Q: The target is large ribosomal subunit protein eL18 from Archaeoglobus fulgidus: MRKSNPNLVTLIDVLLSESAKNEAPVWKEVAERLAKPRRLQAEVNVSKIEKYAKPNEYVVVPGKVLGSGSITKPVKVAALSFSEKAASKIREAGGVCMKIEELLKENPKGSGVRLMV

The starting antibody Fv, numbered sequentially along each chain, is: VH: QVQLVQSGAEVKKPGASVKVSCKAFGYTFTNYRYHWVRQAPGQGLEWVGWIFAKNGGTNYAQKFQGRVTMTRDTSISTAYMELSRLRSDDTAVYYCARGSQRYFAFDIWGQGTMVTVSS VL: DIQMTQSPSSVSASVGDRVTIACRASESIGINLNWYQQRPGKAPQLLIYAADKLQSGVPSRFSGSGSGTDFTLTINSLQPEDFATYYCQQNYGDPETFGGGTKLEIK

This is the structural model for those sequences.
Amino acid sequence: MRKSNPNLVTLIDVLLSESAKNEAPVWKEVAERLAKPRRLQAEVNVSKIEKYAKPNEYVVVPGKVLGSGSITKPVKVAALSFSEKAASKIREAGGVCMKIEELLKENPKGSGVRLMV
Amino acid sequence: QVQLVQSGAEVKKPGASVKVSCKAFGYTFTNYRYHWVRQAPGQGLEWVGWIFAKNGGTNYAQKFQGRVTMTRDTSISTAYMELSRLRSDDTAVYYCARGSQRYFAFDIWGQGTMVTVSS
Amino acid sequence: DIQMTQSPSSVSASVGDRVTIACRASESIGINLNWYQQRPGKAPQLLIYAADKLQSGVPSRFSGSGSGTDFTLTINSLQPEDFATYYCQQNYGDPETFGGGTKLEIK
């Protein structure tokens, strides 16, 4: 990986290590998607989260969450980043925005986490 | 200081409706979901549904769909549950509970409202 | 709907004992499992959230563990105030559902 962002490199390494330690394939897949060039990383609008996620569900986006569309379900979303519009819409629906490393710490086995790309 | 205070006990006949209130104190009412949970005498806990105070969005257990309506009045920090077409098996204590912001656990409960349905 | 199976339905124990209560979900719920205590005639109170996180003000003799489908509440060194009914609850999916309860009685 040829990225100059040491925080992203550290996150990828932690995800791979924790995936192996906990036999948690979701974290390996997140790491692999984050290792891609930024233009190939996930970009997920709140409308896709509304369409596919259930209330209370954990969703991990290995990339950026964008604010197009509407969301009314309270979903717990972890991502690299959120646009200001996306974060506002998620919180206004009663949901949560979090960092991927926060979700990893709380759920190292990845049980019940939906990967969305 | 943070608490939920519910309206008093109600006695109703079959076919009537009941509306229970749940007033929040000591925190920003609109930032939370309010869940309604009932407990029939000597029985366990049964989830009825939730309302999100900020936007008024709701979700109800299918068992209650069509008979329950949850509303709120943000000006007085109060959530409401109305249950219609009451039957004797609706006799229960009805609790409101606040869903926490991050983990959505029921971290504050009202004292409960006994609703008795008898002919 | 996600069914929560709680066992045992009742247990007799003495002050100072260690008690373990089990809760099983009919499908994986990740860490979305909470534990409540209900004393007779009172509203439930939150003990444990997110499977293993202790609510503020709850004594450290209470602990939770598990993820996925199998969860445990443990009470170390029972105190007289711990004799109550305990409920697990999933908040992974709506309808949010409770276990049937475990009544902890003094021996």
């Amino acid at each position: 990986m040829r990225k100059s962002n040491p925080n992203l490199v550290t996150l990828i390494d932690v995800l791979l290590s924790e995936s192996a330690k906990n036999e948690a394939p979701v974290w390996k897949e997140v790491a692999e998607r984050l290792a891609k060039p930024r233009r190939l990383q996930a970009e997920v609008n709140v409308s896709k989260i509304e369409k596919y996620a259930k209330p209370n569900e954990y969703v991990v986006v290995p990339g950026k969450v964008l604010g197009s569309g509407s969301i009314t379900k309270p979903v717990k979303v972890a991502a690299l980043s959120f646009s200001e519009k996306a974060a506002s819409k998620i919180r206004e629906a009663g949901g949560v925005c979090m960092k991927i490393e926060e979700l990893l710490k709380e759920n190292p086995k990845g049980s019940g986490v939906r990967l969305m790309v | 200081q943070v608490q939920l205070v519910q309206s008093g006990a109600e006695v109703k006949k079959p076919g009537a409706s009941v509306k229970v209130s749940c007033k929040a104190f000591g925190y920003t009412f609109t930032n939370y979901r309010y869940h309604w949970v009932r407990q029939a005498p000597g029985q366990g806990l049964e989830w009825v549904g939730w309302i999100f105070a900020k936007n008024g969005g709701t979700n109800y257990a299918q068992k209650f769909q069509g008979r329950v309506t949850m509303t709120r009045d943000t000006s007085i920090s109060t959530a409401y549950m109305e249950l219609s077409r009451l039957r004797s098996d609706d006799t229960a204590v009805y609790y409101c509970a606040r869903g926490s912001q991050r983990y959505f656990a029921f971290d504050i409960w009202g004292q409960g409202t006994m609703v008795t349905v008898s002919s | 709907d996600i069914q929560m199976t709680q066992s045992p339905s009742s247990v007799s124990a003495s002050v100072g004992d260690r008690v373990t209560i089990a809760c099983r979900a009919s499908e994986s719920i990740g860490i979305n499992l909470n534990w409540y205590q209900q004393r007779p005639g009172k509203a439930p109170q939150l003990l444990i959230y997110a499977a293993d996180k202790l609510q503020s003000g709850v004594p450290s003799r209470f602990s939770g563990s598990g993820s996925g489908t199998d969860f445990t509440l443990t009470i170390n060194s029972l105190q007289p105030e711990d004799f109550a009914t305990y409920y697990c609850q999933q908040n992974y999916g709506d309808p949010e559902t409770f276990g049937g309860g475990t009544k902890l009685e003094i021996k």

A: All structures and binding outcomes here are computed predictions, not laboratory measurements.

Q: What does Y103F do in the heavy chain (HC)?

A: It ranks higher and becomes the baseline. In CDR-H3, the tyrosine lies against target E106 and hydrogen-bonds to it. Phenylalanine, lacking the hydroxyl, keeps only the packing, while K53 of the light chain (LC) gains a hydrogen bond to the E106 backbone. That exchange may account for the improvement.

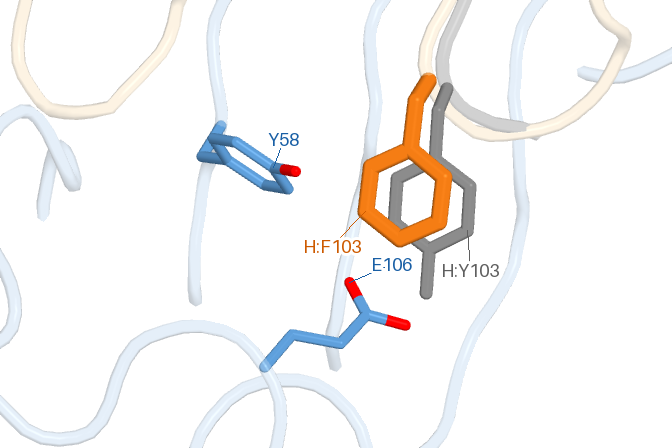
HC Y103F is shown with the old side chain gray, the new one orange, and target Y58 and E106 blue. Each close-up shows one of several predicted models, with close polar atoms joined by dashes; a bond that most other predictions lack is treated as absent in the text.

Q: How about HC G57R/Q101G/F106M?

A: The combination is computed to be unfavorable and is dropped. HC R57 reaches from CDR-H2 to pack against and hydrogen-bond with target T72, where glycine has no lasting contact. HC 101 only grazes target V96 either way, and HC 106 stays unengaged. The contacts don't explain the decline, though glycine might loosen CDR-H3.

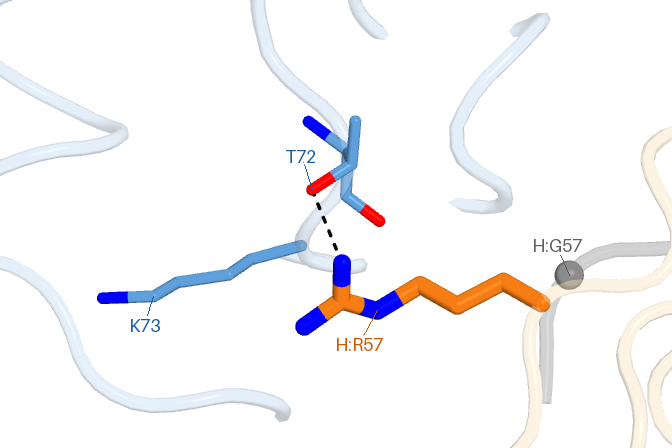
HC G57R is shown with target T72 and K73.

Q: And HC K54R/G57K/F103Y?

A: It ranks about level, so the baseline stays. Arginine at HC 54 preserves lysine's positive charge and salt bridge to target E92, and HC K57 adds packing against target T72. HC Y103 regains its hydrogen bond to target E106 as LC K53 loses its own. Gains and losses may cancel.

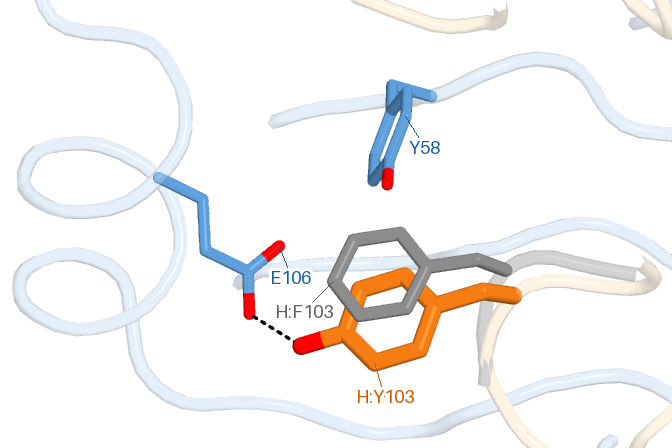
HC F103Y appears beside target Y58 and E106.

Q: What happens with HC G57R/F103H/F106M?

A: This set is computed to be favorable, and all three substitutions enter the baseline. HC R57 rests against target T72, while HC M106 has no steady partner. HC H103 gives up phenylalanine's packing on target E106 and just brushes K76. LC N32 shifts its hydrogen bond from target K76 to the N56 backbone. Since the second trial shares G57R/F106M, the difference presumably lies in adding histidine, keeping HC Q101, or both.

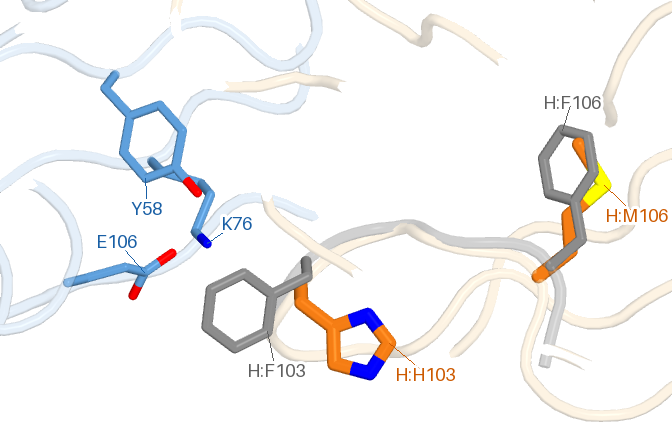
HC F103H/F106M is drawn with target Y58, K76 and E106.

Q: What of HC Q101F with LC I31R/Y92D?

A: That ranks far lower and is discarded. In CDR-L1, LC I31 lies against target Y58 and N107, whereas arginine meets S111 instead. LC D92 turns packing on target K54 into a salt bridge, and HC F101, like glutamine, scarcely reaches target V96. The HC K54 salt bridge and the LC N32 bond to target N56 both disappear. This trial alone cannot assign blame.

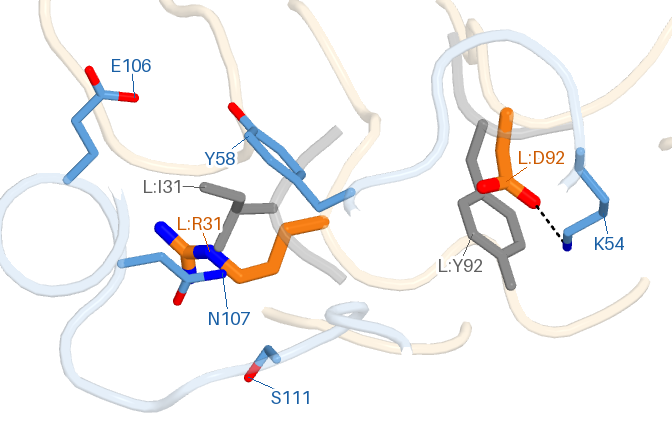
LC I31R/Y92D is shown among target K54, Y58, E106, N107 and S111.

Q: How does HC R33T fare?

A: It is computed to be strongly unfavorable, so arginine stays. HC R33, in CDR-H1, hydrogen-bonds to target N56 and lies against P74. Threonine does neither, probably because it is too short. New contacts from CDR-H2 to target E92 and A93 apparently cannot compensate.

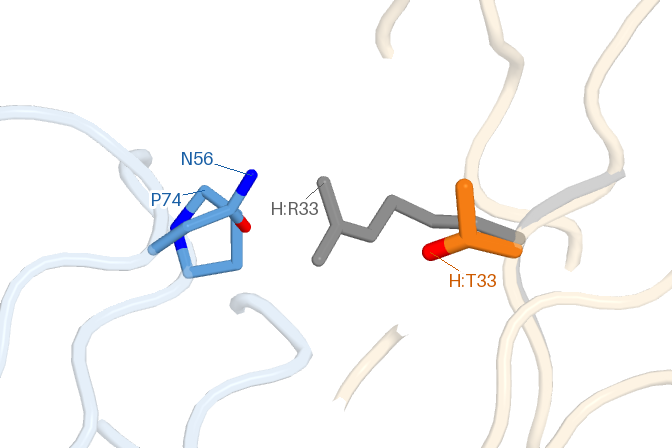
HC R33T is shown with target N56 and P74.

Q: And LC A50H?

A: The design ranks lower, and the baseline stands. This CDR-L2 alanine hardly meets the target, while histidine hydrogen-bonds to target Y58 and K76 and presses against E106. However, LC K53 loses its hold on target E106, and LC N32 its bond to the target N56 backbone. The larger ring may displace interactions worth more than those it adds.

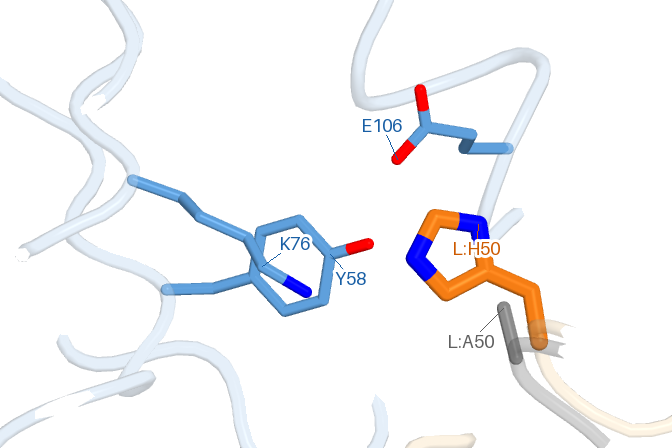
LC A50H appears with target Y58, K76 and E106.

Q: What does HC F104V do?

A: It ranks much lower and is not kept. The CDR-H3 phenylalanine spreads across target N56, P74, K76 and V96, while valine only skims N56 and K76. The HC K54 salt bridge and the LC N32 hydrogen bond also go. A broad ring seems to fill this patch in a way a small branched side chain cannot.

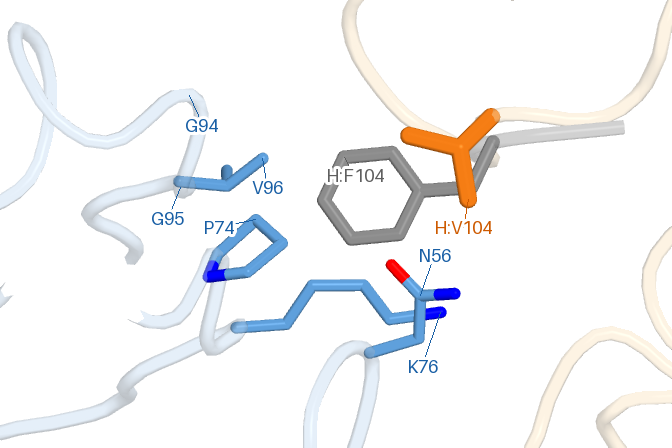
HC F104V is drawn with target N56, P74, K76, G94, G95 and V96.

Q: What about HC H103Y?

A: The substitution is computed to be highly unfavorable, so histidine remains. Where histidine merely brushes target K76, tyrosine packs against and hydrogen-bonds to E106. Again LC K53 loses its bond to that residue's backbone, and LC N32 switches from target N56 back to K76. Tyrosine's own bond appears to come at the expense of the LC's fit.

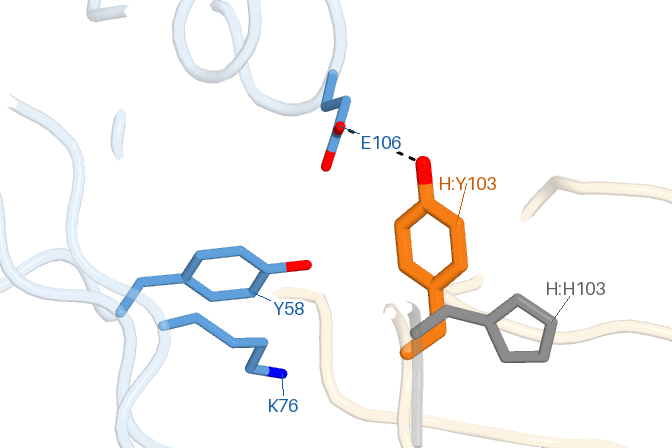
HC H103Y is shown beside target Y58, K76 and E106.

Q: And LC Y92D by itself?

A: The ranking is essentially unchanged, and the baseline keeps tyrosine. In CDR-L3, aromatic packing against target K54 gives way to a salt bridge, seemingly an even trade. The earlier steep fall therefore probably stems from HC Q101F, LC I31R or the combination.

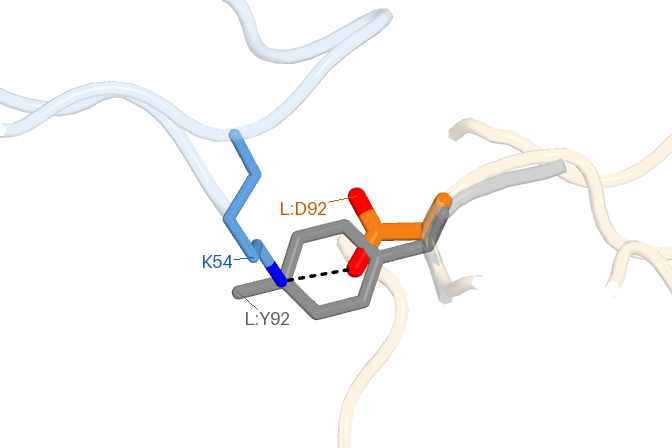
LC Y92D is shown with target K54.

Q: What comes of LC P95S?

A: It ranks slightly higher and joins the baseline. Neither residue holds a contact with the target, but the CDR-L3 neighbors gain some. LC Y92 packs against and hydrogen-bonds to target E57, and LC G93 bonds backbone to backbone with target P55, although HC F104 loses target P74. Removing proline's rigid ring may let the loop settle a little better.

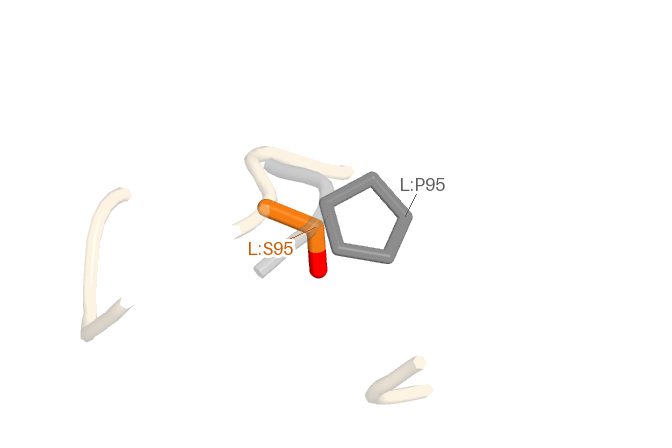
LC P95S is shown with no target residue near enough to draw.

Q: How about HC W50V with LC K53N/G93W?

A: Together they rank far lower and are set aside. Valine loses the packing of HC W50 on target P74, and the shorter LC N53 keeps only a faint touch on target E106. LC W93 lies against target K54 and P55 but forfeits glycine's backbone hydrogen bond. Each substitution removes an interaction, so any could contribute.

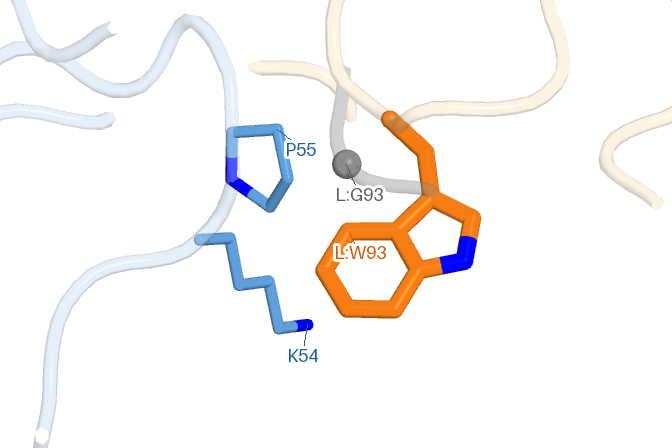
LC G93W appears with target K54 and P55.

Q: And HC R102K/H103K with LC N32Q?

A: The result is computed to be about neutral, leaving the baseline as it is. HC 102 loses its salt bridge to target E102 and takes over the backbone hydrogen bond to target K76 from HC 103. LC Q32 retains the bond to the target N56 backbone and adds packing on Y58, while CDR-L3 loses its recent gains. Similar chemistry at HC 102 and LC 32 may explain the tolerance.

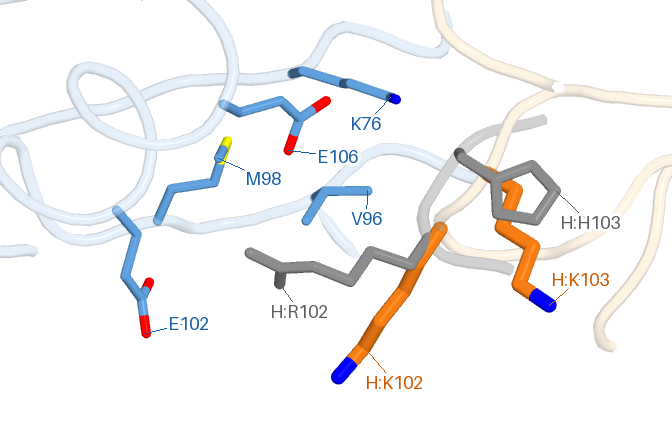
HC R102K/H103K is drawn with target K76, V96, M98, E102 and E106.

Q: What happens with HC R33L/H103Y and LC K53N?

A: This trial is computed to be very unfavorable and is not carried forward. Leucine cannot replace the HC R33 hydrogen bond and only grazes target N56 and P74. HC 103 trades its backbone bond to target K76 for contact with E106, which LC 53 no longer holds. The fall fits the single substitutions at HC 33 and 103, though each one's share is unknown.

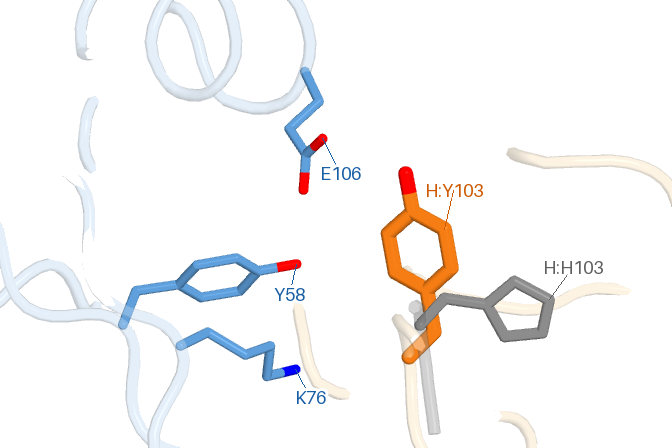
HC H103Y appears with target Y58, K76 and E106.

Q: And LC D94M?

A: It ranks about the same, so aspartate stays. Both side chains rest against target P55, and HC F104 regains target P74. The negative charge at this CDR-L3 position seems dispensable.

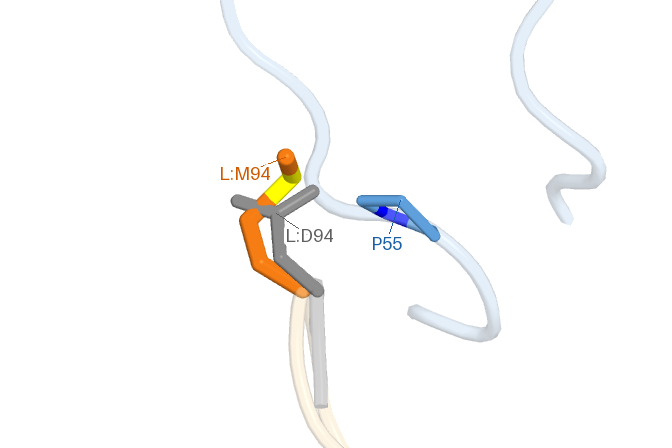
LC D94M is shown with target P55.

Q: Which design is best overall?

A: The one carrying HC G57R/Y103H/F106M and LC P95S ranks far higher than the start, and its interface is predicted with confidence: VH: QVQLVQSGAEVKKPGASVKVSCKAFGYTFTNYRYHWVRQAPGQGLEWVGWIFAKNGRTNYAQKFQGRVTMTRDTSISTAYMELSRLRSDDTAVYYCARGSQRHFAMDIWGQGTMVTVSS VL: DIQMTQSPSSVSASVGDRVTIACRASESIGINLNWYQQRPGKAPQLLIYAADKLQSGVPSRFSGSGSGTDFTLTINSLQPEDFATYYCQQNYGDSETFGGGTKLEIK

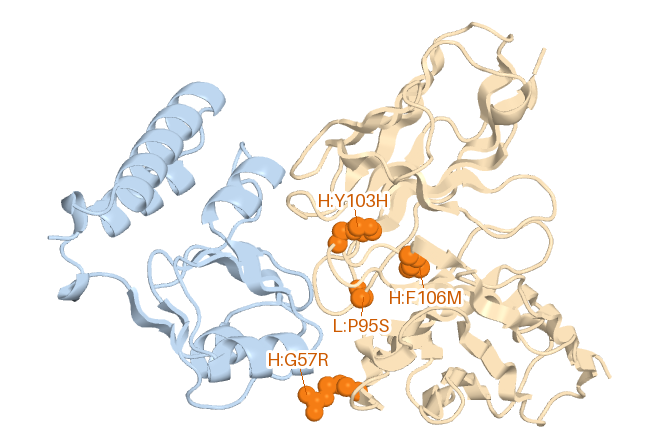
The final complex shows the target in pale blue and the binder in pale orange, with side chains that differ from the start as orange spheres.

Q: What does this target want from a binder?

A: The predictions favor a close fit around target N56, P74, K76 and V96. The clearest preferences are a long, hydrogen-bonding arginine at HC 33 and a broad aromatic ring at HC 104. LC N32, N91 and E96 supply further hydrogen bonds to target N56.

Around that center, the best-ranked design has HC W50 on target P74, HC K54 at target E92, HC R57 at target T72, LC I31 on target Y58 and LC K53 at the target E106 backbone, though no trial changes any of these alone. Serine is slightly preferred to proline at LC 95, while LC 92 tolerates aspartate and LC 94 methionine.

The predictions disfavor shortening HC 33 or 104, histidine at LC 50, and tyrosine at HC 103, where histidine or phenylalanine ranks higher. An added hydrogen bond does not appear to improve predicted binding when neighboring residues lose their bonds to the target backbone.